Mutating a minibinder against a DUF6593 domain-containing protein

The binder covers a surface made mostly of loops on a DUF6593 domain-containing protein from leotiomyceta, where a phenylalanine sits among histidines, serines and positively charged side chains.

Target sequence: MYNSGPRTLHLYYRDGHDRVEVTDADKSTVLYVCYRTSSKPHQTICRAATRDKPETMVGQVSFHHFKSDIDVHMPLNPGAAMRKTGWTSSACEVTSPAQDGAVWTWKRDGAMTSNLKLVDARGTVLATFDNASWSLKKQGTITVHEWMPPAALLDVMIVTGMGRVEYQRRSQKAHNGALATSAGNRG

Starting binder, 89 residues: DKLKVVEDFMEDLVEVQGKDVVLEYTIEQLKEDIYRITVYAKKILDIIKVIKKFPNSIVEPFDEPGGNLAYVVYVLVEDTQLEVRLIQV

This is the structural model for those sequences.
């Protein structure tokens, strides 16, 4: 059935990082848009407008100052959730009605990397995120390992993937701030 | 919206501490990116421990006219400077 192999989506910063466009493999056709803000909800993810359909909000993600919970709201997938799995772990379990009881996990794709993979309970890789740390305009890529997943599952992968990436960026920002204060910036 | 950043911070703080600890607070804008929050609470030292998880927070005691235990905490949240005045009741 699906003989095309993996599908790579490209994440581009726009409007001074206030907006991220998710394009298809052609790096041009916009499939999703994420609007980023400093107040909750910190991310609003929409399917991009097409000629025949307006832009449709499919997810919102919120982060908290004094707890590590990640709030996910998906109006087309009610009950969708992403939850950090442990005290010291950065892995996030993903559940939703579209997953038919399956539990997926976003986690780091190796030691000492900001790259991520989405796996099922058997360890099968469903998607990856590759960070474009060398670029001011590109956040990275999400490779979906099934070429044409059902639209609801793709929404879940994109919303929770972008949320997990933002969670990681927020953790690194806090860490870098602590290093700056401890490194003698006061001299 | 800087005010919403401040409101989000306080909502998160109340959620962690509880409405039986954080009894009342007010928000006052001092400048475009500087806000004062006055908090009346039962366990202000516990609140300070939570806020001190922020990098570069600064805690100072201050003289409250009624003689209550009081501290001010300076913290930067999303490029917004907060002056959090904690008054124990």
């Amino acid at each position: 059935m699906y003989n095309s192999g993996p599908r790579t989506l490209h994440l581009y910063y726009r409007d001074g990082h206030d907006r991220v466009e998710v394009t298809d493999a052609d790096k041009s056709t916009v499939l999703y848009v994420c609007y980023r803000t400093s107040s909750k909800p910190h991310q609003t993810i929409c399917r991009a407008a097409t000629r025949d359909k307006p832009e449709t909000m499919v997810g919102q993600v919120s982060f908290h100052h004094f707890k590590s919970d990640i709030d996910v709201h998906m109006p087309l997938n009610p009950g969708a959730a992403m939850r950090k799995t442990g005290w010291t772990s950065s892995a996030c379990e993903v559940t939703s009605p579209a997953q038919d009881g399956a539990v997926w996990t976003w986690k780091r794709d190796g030691a000492m990397t900001s790259n991520l993979k989405l796996v099922d309970a058997r360890g099968t890789v469903l998607a990856t995120f590759d960070n474009a740390s060398w670029s001011l305009k590109k956040q990275g890529t999400i490779t979906v390992h099934e070429w044409m997943p059902p639209a609801a599952l793709l929404d879940v992968m994109i919303v929770t993937g972008m949320g997990r990436v933002e969670y990681q960026r927020r953790s690194q920002k806090a860490h870098n701030g602590a290093l700056a204060t401890s490194a003698g910036n006061r001299g | 919206d800087k005010l919403k950043v401040v409101e989000d911070f306080m909502e998160d703080l109340v959620e962690v501490q509880g409405k039986d600890v954080v009894l009342e607070y007010t928000i006052e804008q001092l400048k475009e990116d500087i806000y004062r929050i006055t908090v009346y609470a039962k366990k202000i030292l516990d609140i300070i421990k939570v806020i001190k998880k922020f990098p570069n927070s600064i805690v100072e005691p201050f003289d409250e006219p009624g003689g209550n235990l009081a501290y001010v905490v300076y913290v930067l949240v999303e490029d917004t400077q907060l002056e959090v005045r904690l008054i124990q009741v």

The binder's first helix lies along target S38 to K40 and H64 to K67, and its second helix also meets H65 and F66. All structures and binding effects here are computed estimates that await testing in the laboratory. Each step mutates the incumbent, the best binder so far.

Step 1. Binder V77, on strand 4, rests against target H65, while neighboring E78 touches S38 and forms a salt bridge with R170. What does V77A+E78L do? Prediction: Predicted affinity falls sharply, and the starting design stays. No reliable binding pose emerges. Losing the charge pair or shrinking the valine could each be responsible.

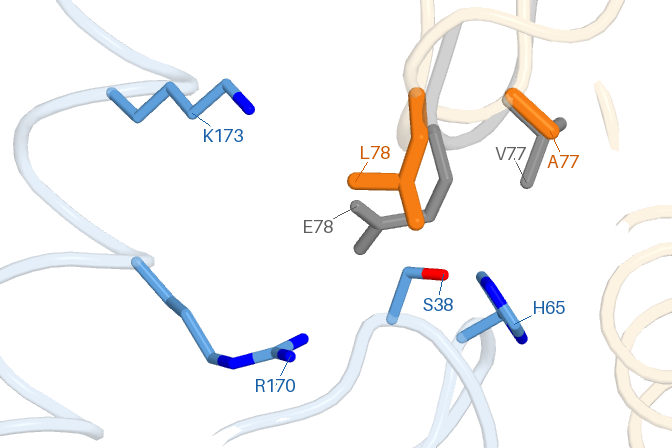
V77A+E78L overlaid on the earlier pose, with old side chains gray, new ones orange, and target S38, H65, R170 and K173 blue. These views use one predicted model apiece and draw its polar contacts as dashes; some don't hold up in repeat predictions, and the text doesn't count them.

Step 2. Binder V16 (helix 1) and F54 (helix 2) both contact target F66, and F54 also meets H65. How does V16A+F54K fare? Prediction: It comes out ahead and becomes the incumbent. A16 only grazes F66. K54 stays against that ring and hydrogen bonds to H65, while binder D12 loses a bond to that histidine. Lysine's long stem and polar tip may suit this mixed surface, though neither mutation is tested alone.

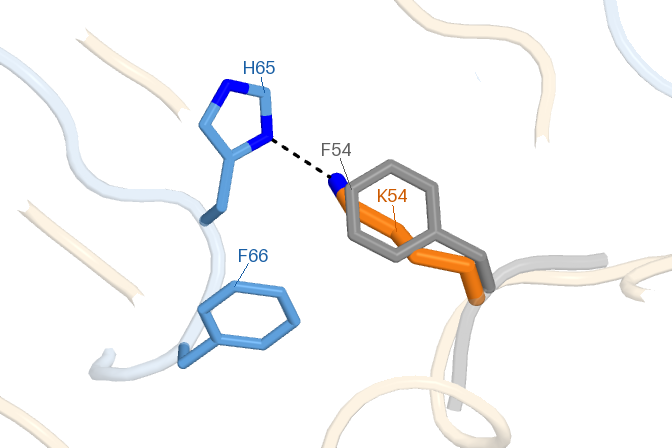
F54K beside target H65 and F66, with the old binder overlaid on the new pose.

Step 3. Binder loop residue P55 lies against target A178, and E83 on strand 5 has no steady partner. What follows from P55M+E83N? Prediction: This is a better predicted binder, and both mutations carry forward. The pose shifts, with M55 brushing H65 and N83 bonding to the N185 backbone and touching G187. Binder K31 also bonds to N185, A16 settles against F66, and D12 regains its H65 bond as K54 loses its own. The added hold around N185 may explain the pair's gain.

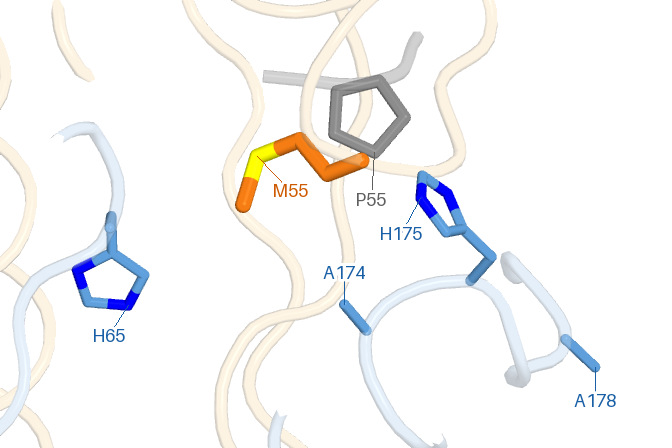
P55M with target H65, A174, H175 and A178.

Step 4. Binder D8 on helix 1 hydrogen bonds to the backbone of target K40, and K31 on strand 1 bonds to N185. Does D8P+K31E help or hurt? Prediction: It comes out far behind, with no dependable pose, and is dropped. Proline probably distorts the helix, and the charge reversal may add to the damage.

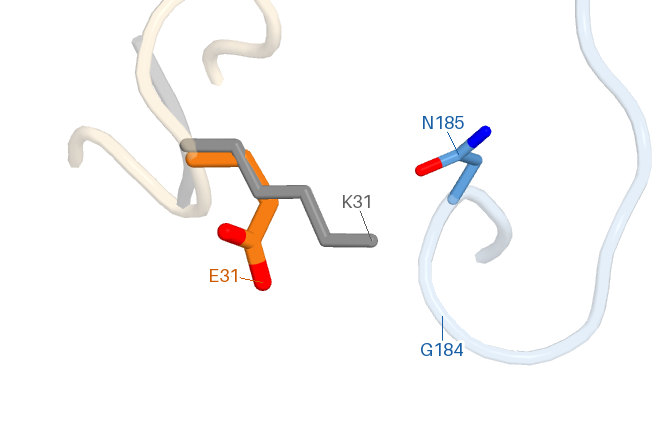
K31E overlaid on the earlier pose near target G184 and N185.

Step 5. In a binder loop, E78 touches target S38 and pairs with R170. What is the effect of E78H? Prediction: It is predicted to destabilize the complex greatly, so E78 stays. Histidine finds no steady partner, the pose shifts, and binder K31, I34 and R36 lose contacts with N185 and G187. The salt bridge seems to help position the whole binder.

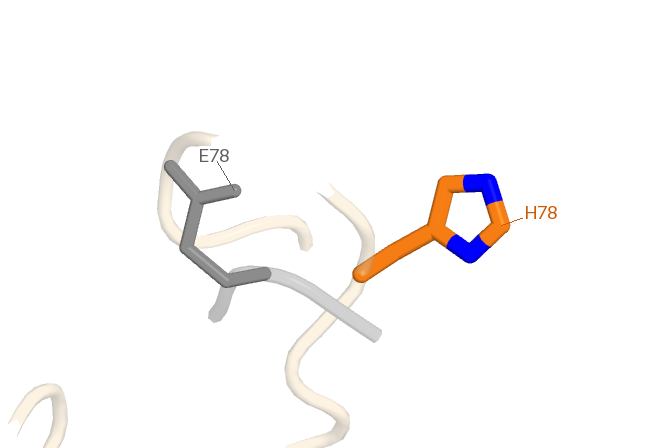
E78H, with the old binder overlaid on the new pose and no target residue near enough to draw.

Step 6. Binder V50 on helix 2 sits against target F66. How does V50T compare? Prediction: Predicted affinity rises, giving a new incumbent. Threonine, similar in shape but carrying a hydroxyl, still meets F66. The contacts do not explain the gain.

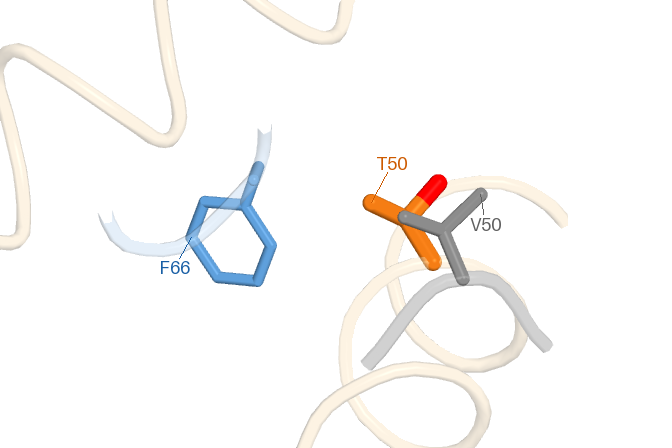
V50T beside target F66.

Step 7. Binder L76 on strand 4 grazes target L179, and Q81 on strand 5 bonds to the N185 backbone. What about L76Q+Q81F? Prediction: The variant is inferior by the score and is set aside. Neither new residue holds a contact, and binder K31, Y74 and N83 lose hydrogen bonds to the target's tail. Phenylalanine's inability to replace the glutamine bond is one plausible cause.

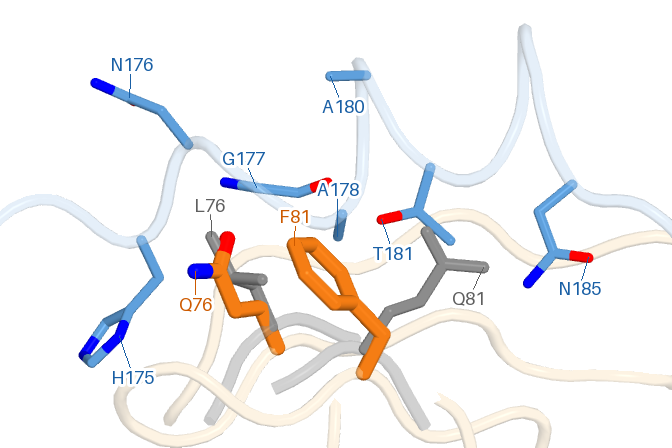
L76Q+Q81F with target H175 to A178, A180, T181 and N185.

Step 8. Binder D12 on helix 1 forms a salt bridge with target K40, bonds to the side chain and backbone of H65, and touches H64 and F66. I58 on strand 3 meets target L179. Where does D12T+I58M land? Prediction: Far behind the incumbent, without a credible pose. Threonine lacks the charge to pair with K40, though I58M may contribute too.

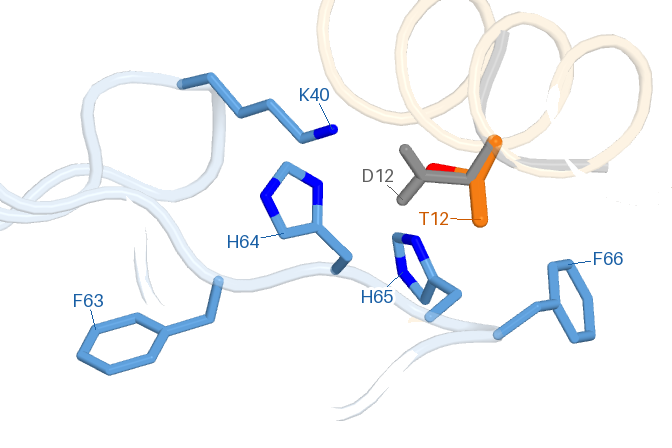
D12T overlaid on the earlier pose among target K40 and F63 to F66.

Step 9. In the binder's loops, K43 has no steady partner and M55 now rests on target F66. What does K43N+M55Y bring? Prediction: A much poorer predicted binder results and is discarded. It cannot be placed reliably. Tyrosine might crowd F66, but its effect cannot be separated from that of K43N.

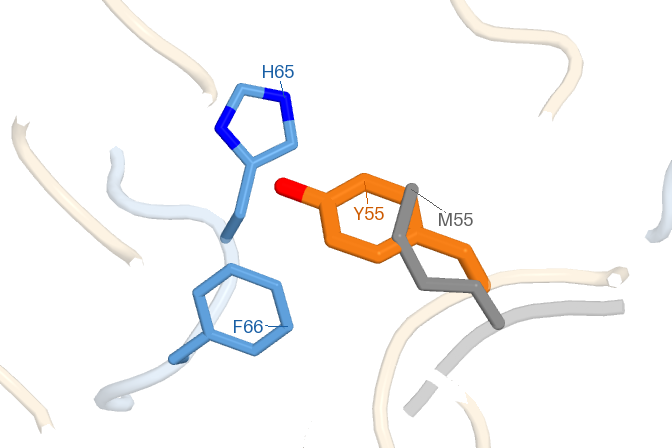
M55Y overlaid on the earlier pose beside target H65 and F66.

Step 10. Binder F9 on helix 1 contacts target H65 and F66, and K54 on helix 2 contacts F66. How does F9Y+K54Y do? Prediction: Predicted affinity is about level, and the incumbent stays. Y9 keeps the same partners, while Y54 touches F66 and K67. Tyrosines appear tolerated here, at least together.

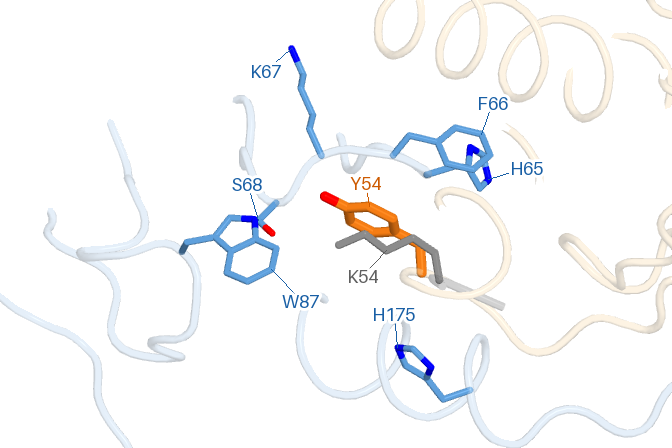
K54Y with target H65 to S68, W87 and H175.

Step 11. Binder D12 links target K40 to the H65 loop. What does D12T do alone? Prediction: Predicted affinity falls steeply, and aspartate is kept. No trustworthy pose remains, so this mutation could account for step 8 by itself. A neutral hydroxyl apparently cannot replace the carboxylate.

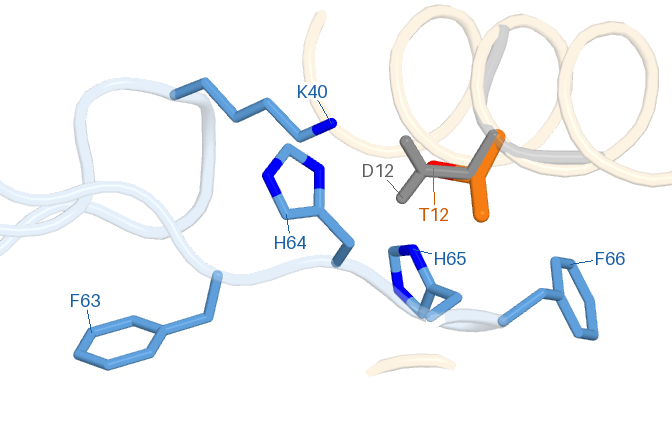
D12T overlaid on the earlier pose, with target K40 and F63 to F66.

Step 12. Binder Y74 on strand 4 lies against target R186 and bonds to the G187 backbone, while D12 holds K40 and H65. What comes of D12Y+Y74E? Prediction: The pair is far inferior by the score and is dropped. It has no reliable pose, perhaps because separate parts of the interface are disturbed at once.

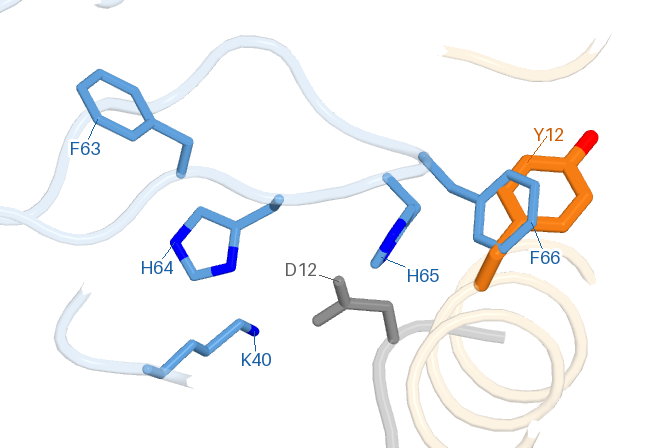
D12Y overlaid on the earlier pose among target K40 and F63 to F66.

Step 13. Binder A16 touches target F66, and Q81 bonds to the N185 backbone. How does A16I+Q81W fare? Prediction: It comes out far behind the incumbent. I16 still meets F66 and W81 rests on A180, but binder K31, Y74 and N83 lose contacts with N185 and G187. Added bulk seems a poor trade for that largely polar network.

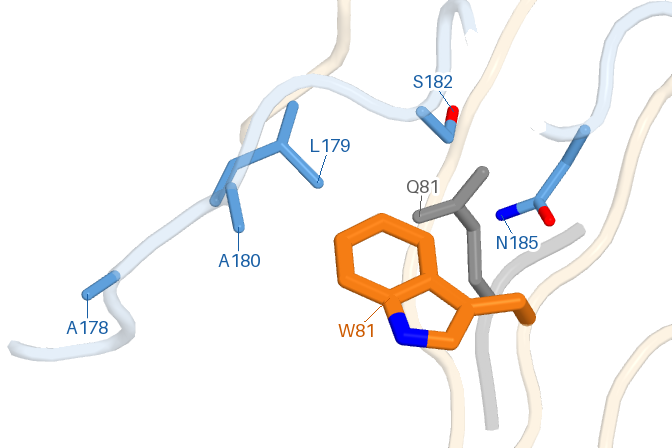
Q81W with target A178 to A180, S182 and N185.

Step 14. Binder K4 on helix 1 lies against target S39, and V75 on strand 4 skims L179. What does K4S+V75Y do? Prediction: It is predicted to destabilize the complex strongly and is not kept. S4 hardly reaches S39, and Y75 has no steady partner. These small contact changes leave the size of the loss unexplained.

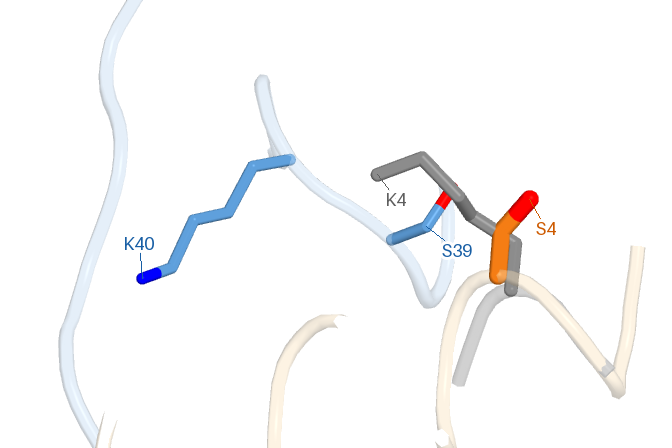
K4S beside target S39 and K40.

Step 15. Binder Q81 hydrogen bonds to the backbone of target N185. What happens with Q81H? Prediction: This is a poorer predicted binder, so glutamine stays. H81 makes no lasting contact, and although binder M55 gains H65, K31, I34 and R36 let go of the target's tail. Glutamine's reach and geometry probably matter beyond polarity alone.

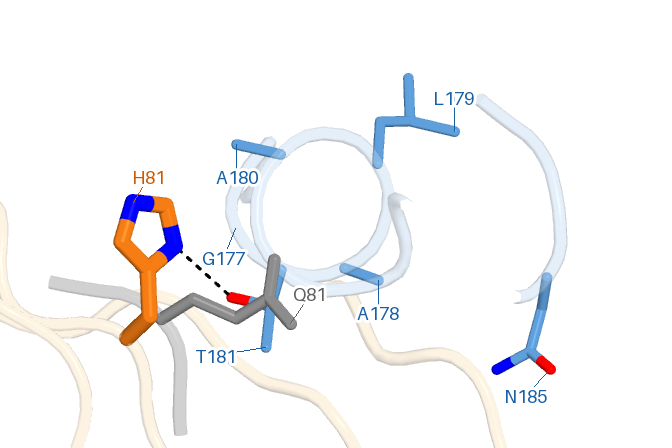
Q81H with target G177 to T181 and N185.

Step 16. On binder strand 3, I58 touches target L179 and E60 forms a salt bridge with R186. How does I58V+E60D compare? Prediction: Predicted affinity falls a long way, and the incumbent stands. Both contacts vanish, the pose shifts, and binder K31, I34 and R36 lose their hold on the tail. Each mutation preserves chemistry but removes a carbon, suggesting that length matters at one or both sites.

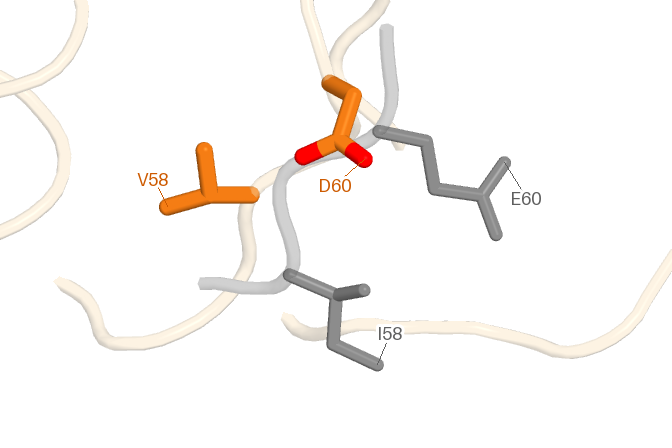
I58V+E60D, with the old binder overlaid on the new pose and no target residue near enough to draw.

Step 17. Binder loop residue D79 has no steady target contact. What is the effect of D79A? Prediction: The variant is far inferior by the score, lacks a dependable pose and is discarded. Direct contacts offer no explanation, though aspartate may shape the loop that presents binder E78.

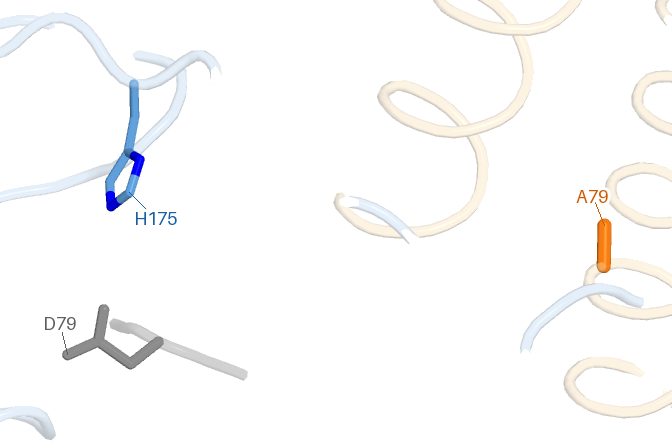
D79A overlaid on the earlier pose near target H175.

Step 18. Binder D12 sits between target K40 and H64 to F66. What does D12Y do alone? Prediction: It comes out far behind, with no credible pose, and is dropped. Since both small threonine and large tyrosine fare badly, the missing carboxylate is the likely common cause.

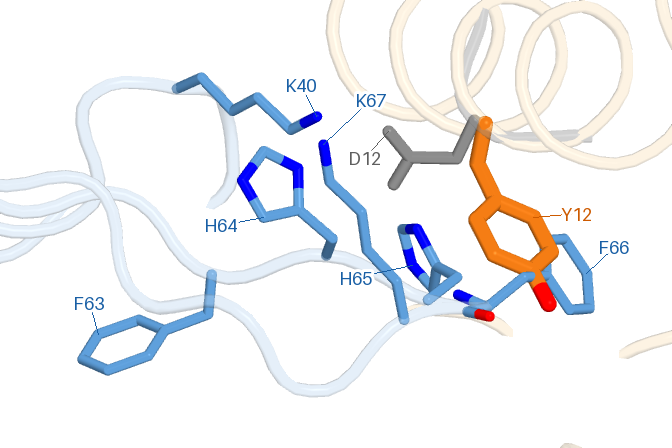
D12Y overlaid on the earlier pose among target K40 and F63 to K67.

The best design overall is the incumbent from step 6. It carries V16A+V50T+F54K+P55M+E83N and is a far better predicted binder than the start.

Final sequence: DKLKVVEDFMEDLVEAQGKDVVLEYTIEQLKEDIYRITVYAKKILDIIKTIKKKMNSIVEPFDEPGGNLAYVVYVLVEDTQLNVRLIQV

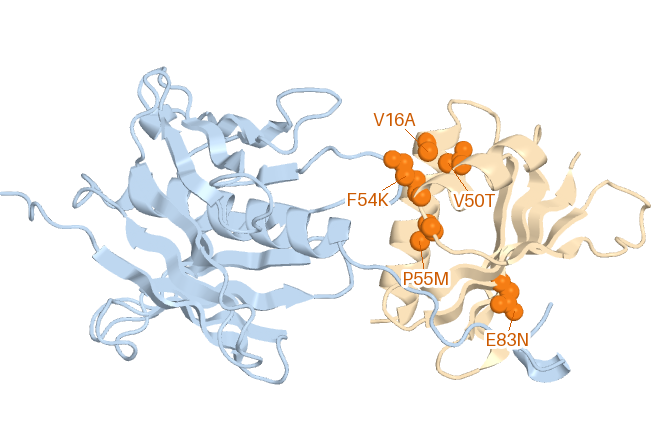
The final complex, with the target pale blue, the binder pale orange and side chains that differ from the start as orange spheres.

Against this target, the predictions favor acidic side chains that reach its positive charges. The evidence is clearest for binder D12 at target K40 and binder E78 at R170, while E60 pairs with R186 and the untested E15 with K67. Target F66 is surrounded by binder F9, L13, A16, T50, I51, K54 and M55, a largely nonpolar pocket in which threonine is preferred to valine at position 50.

Along the target's tail, N185 to G187, the predictions favor hydrogen-bonding side chains, supplied by binder K31, R36, Y74, Q81, N83 and R85. They argue against removing the acids at 12, 78 or 79, placing a ring at 81, and shortening 58 and 60 together. Proline at 8 and tyrosine at 55 or 75 also warrant caution, though each is tested only alongside another mutation.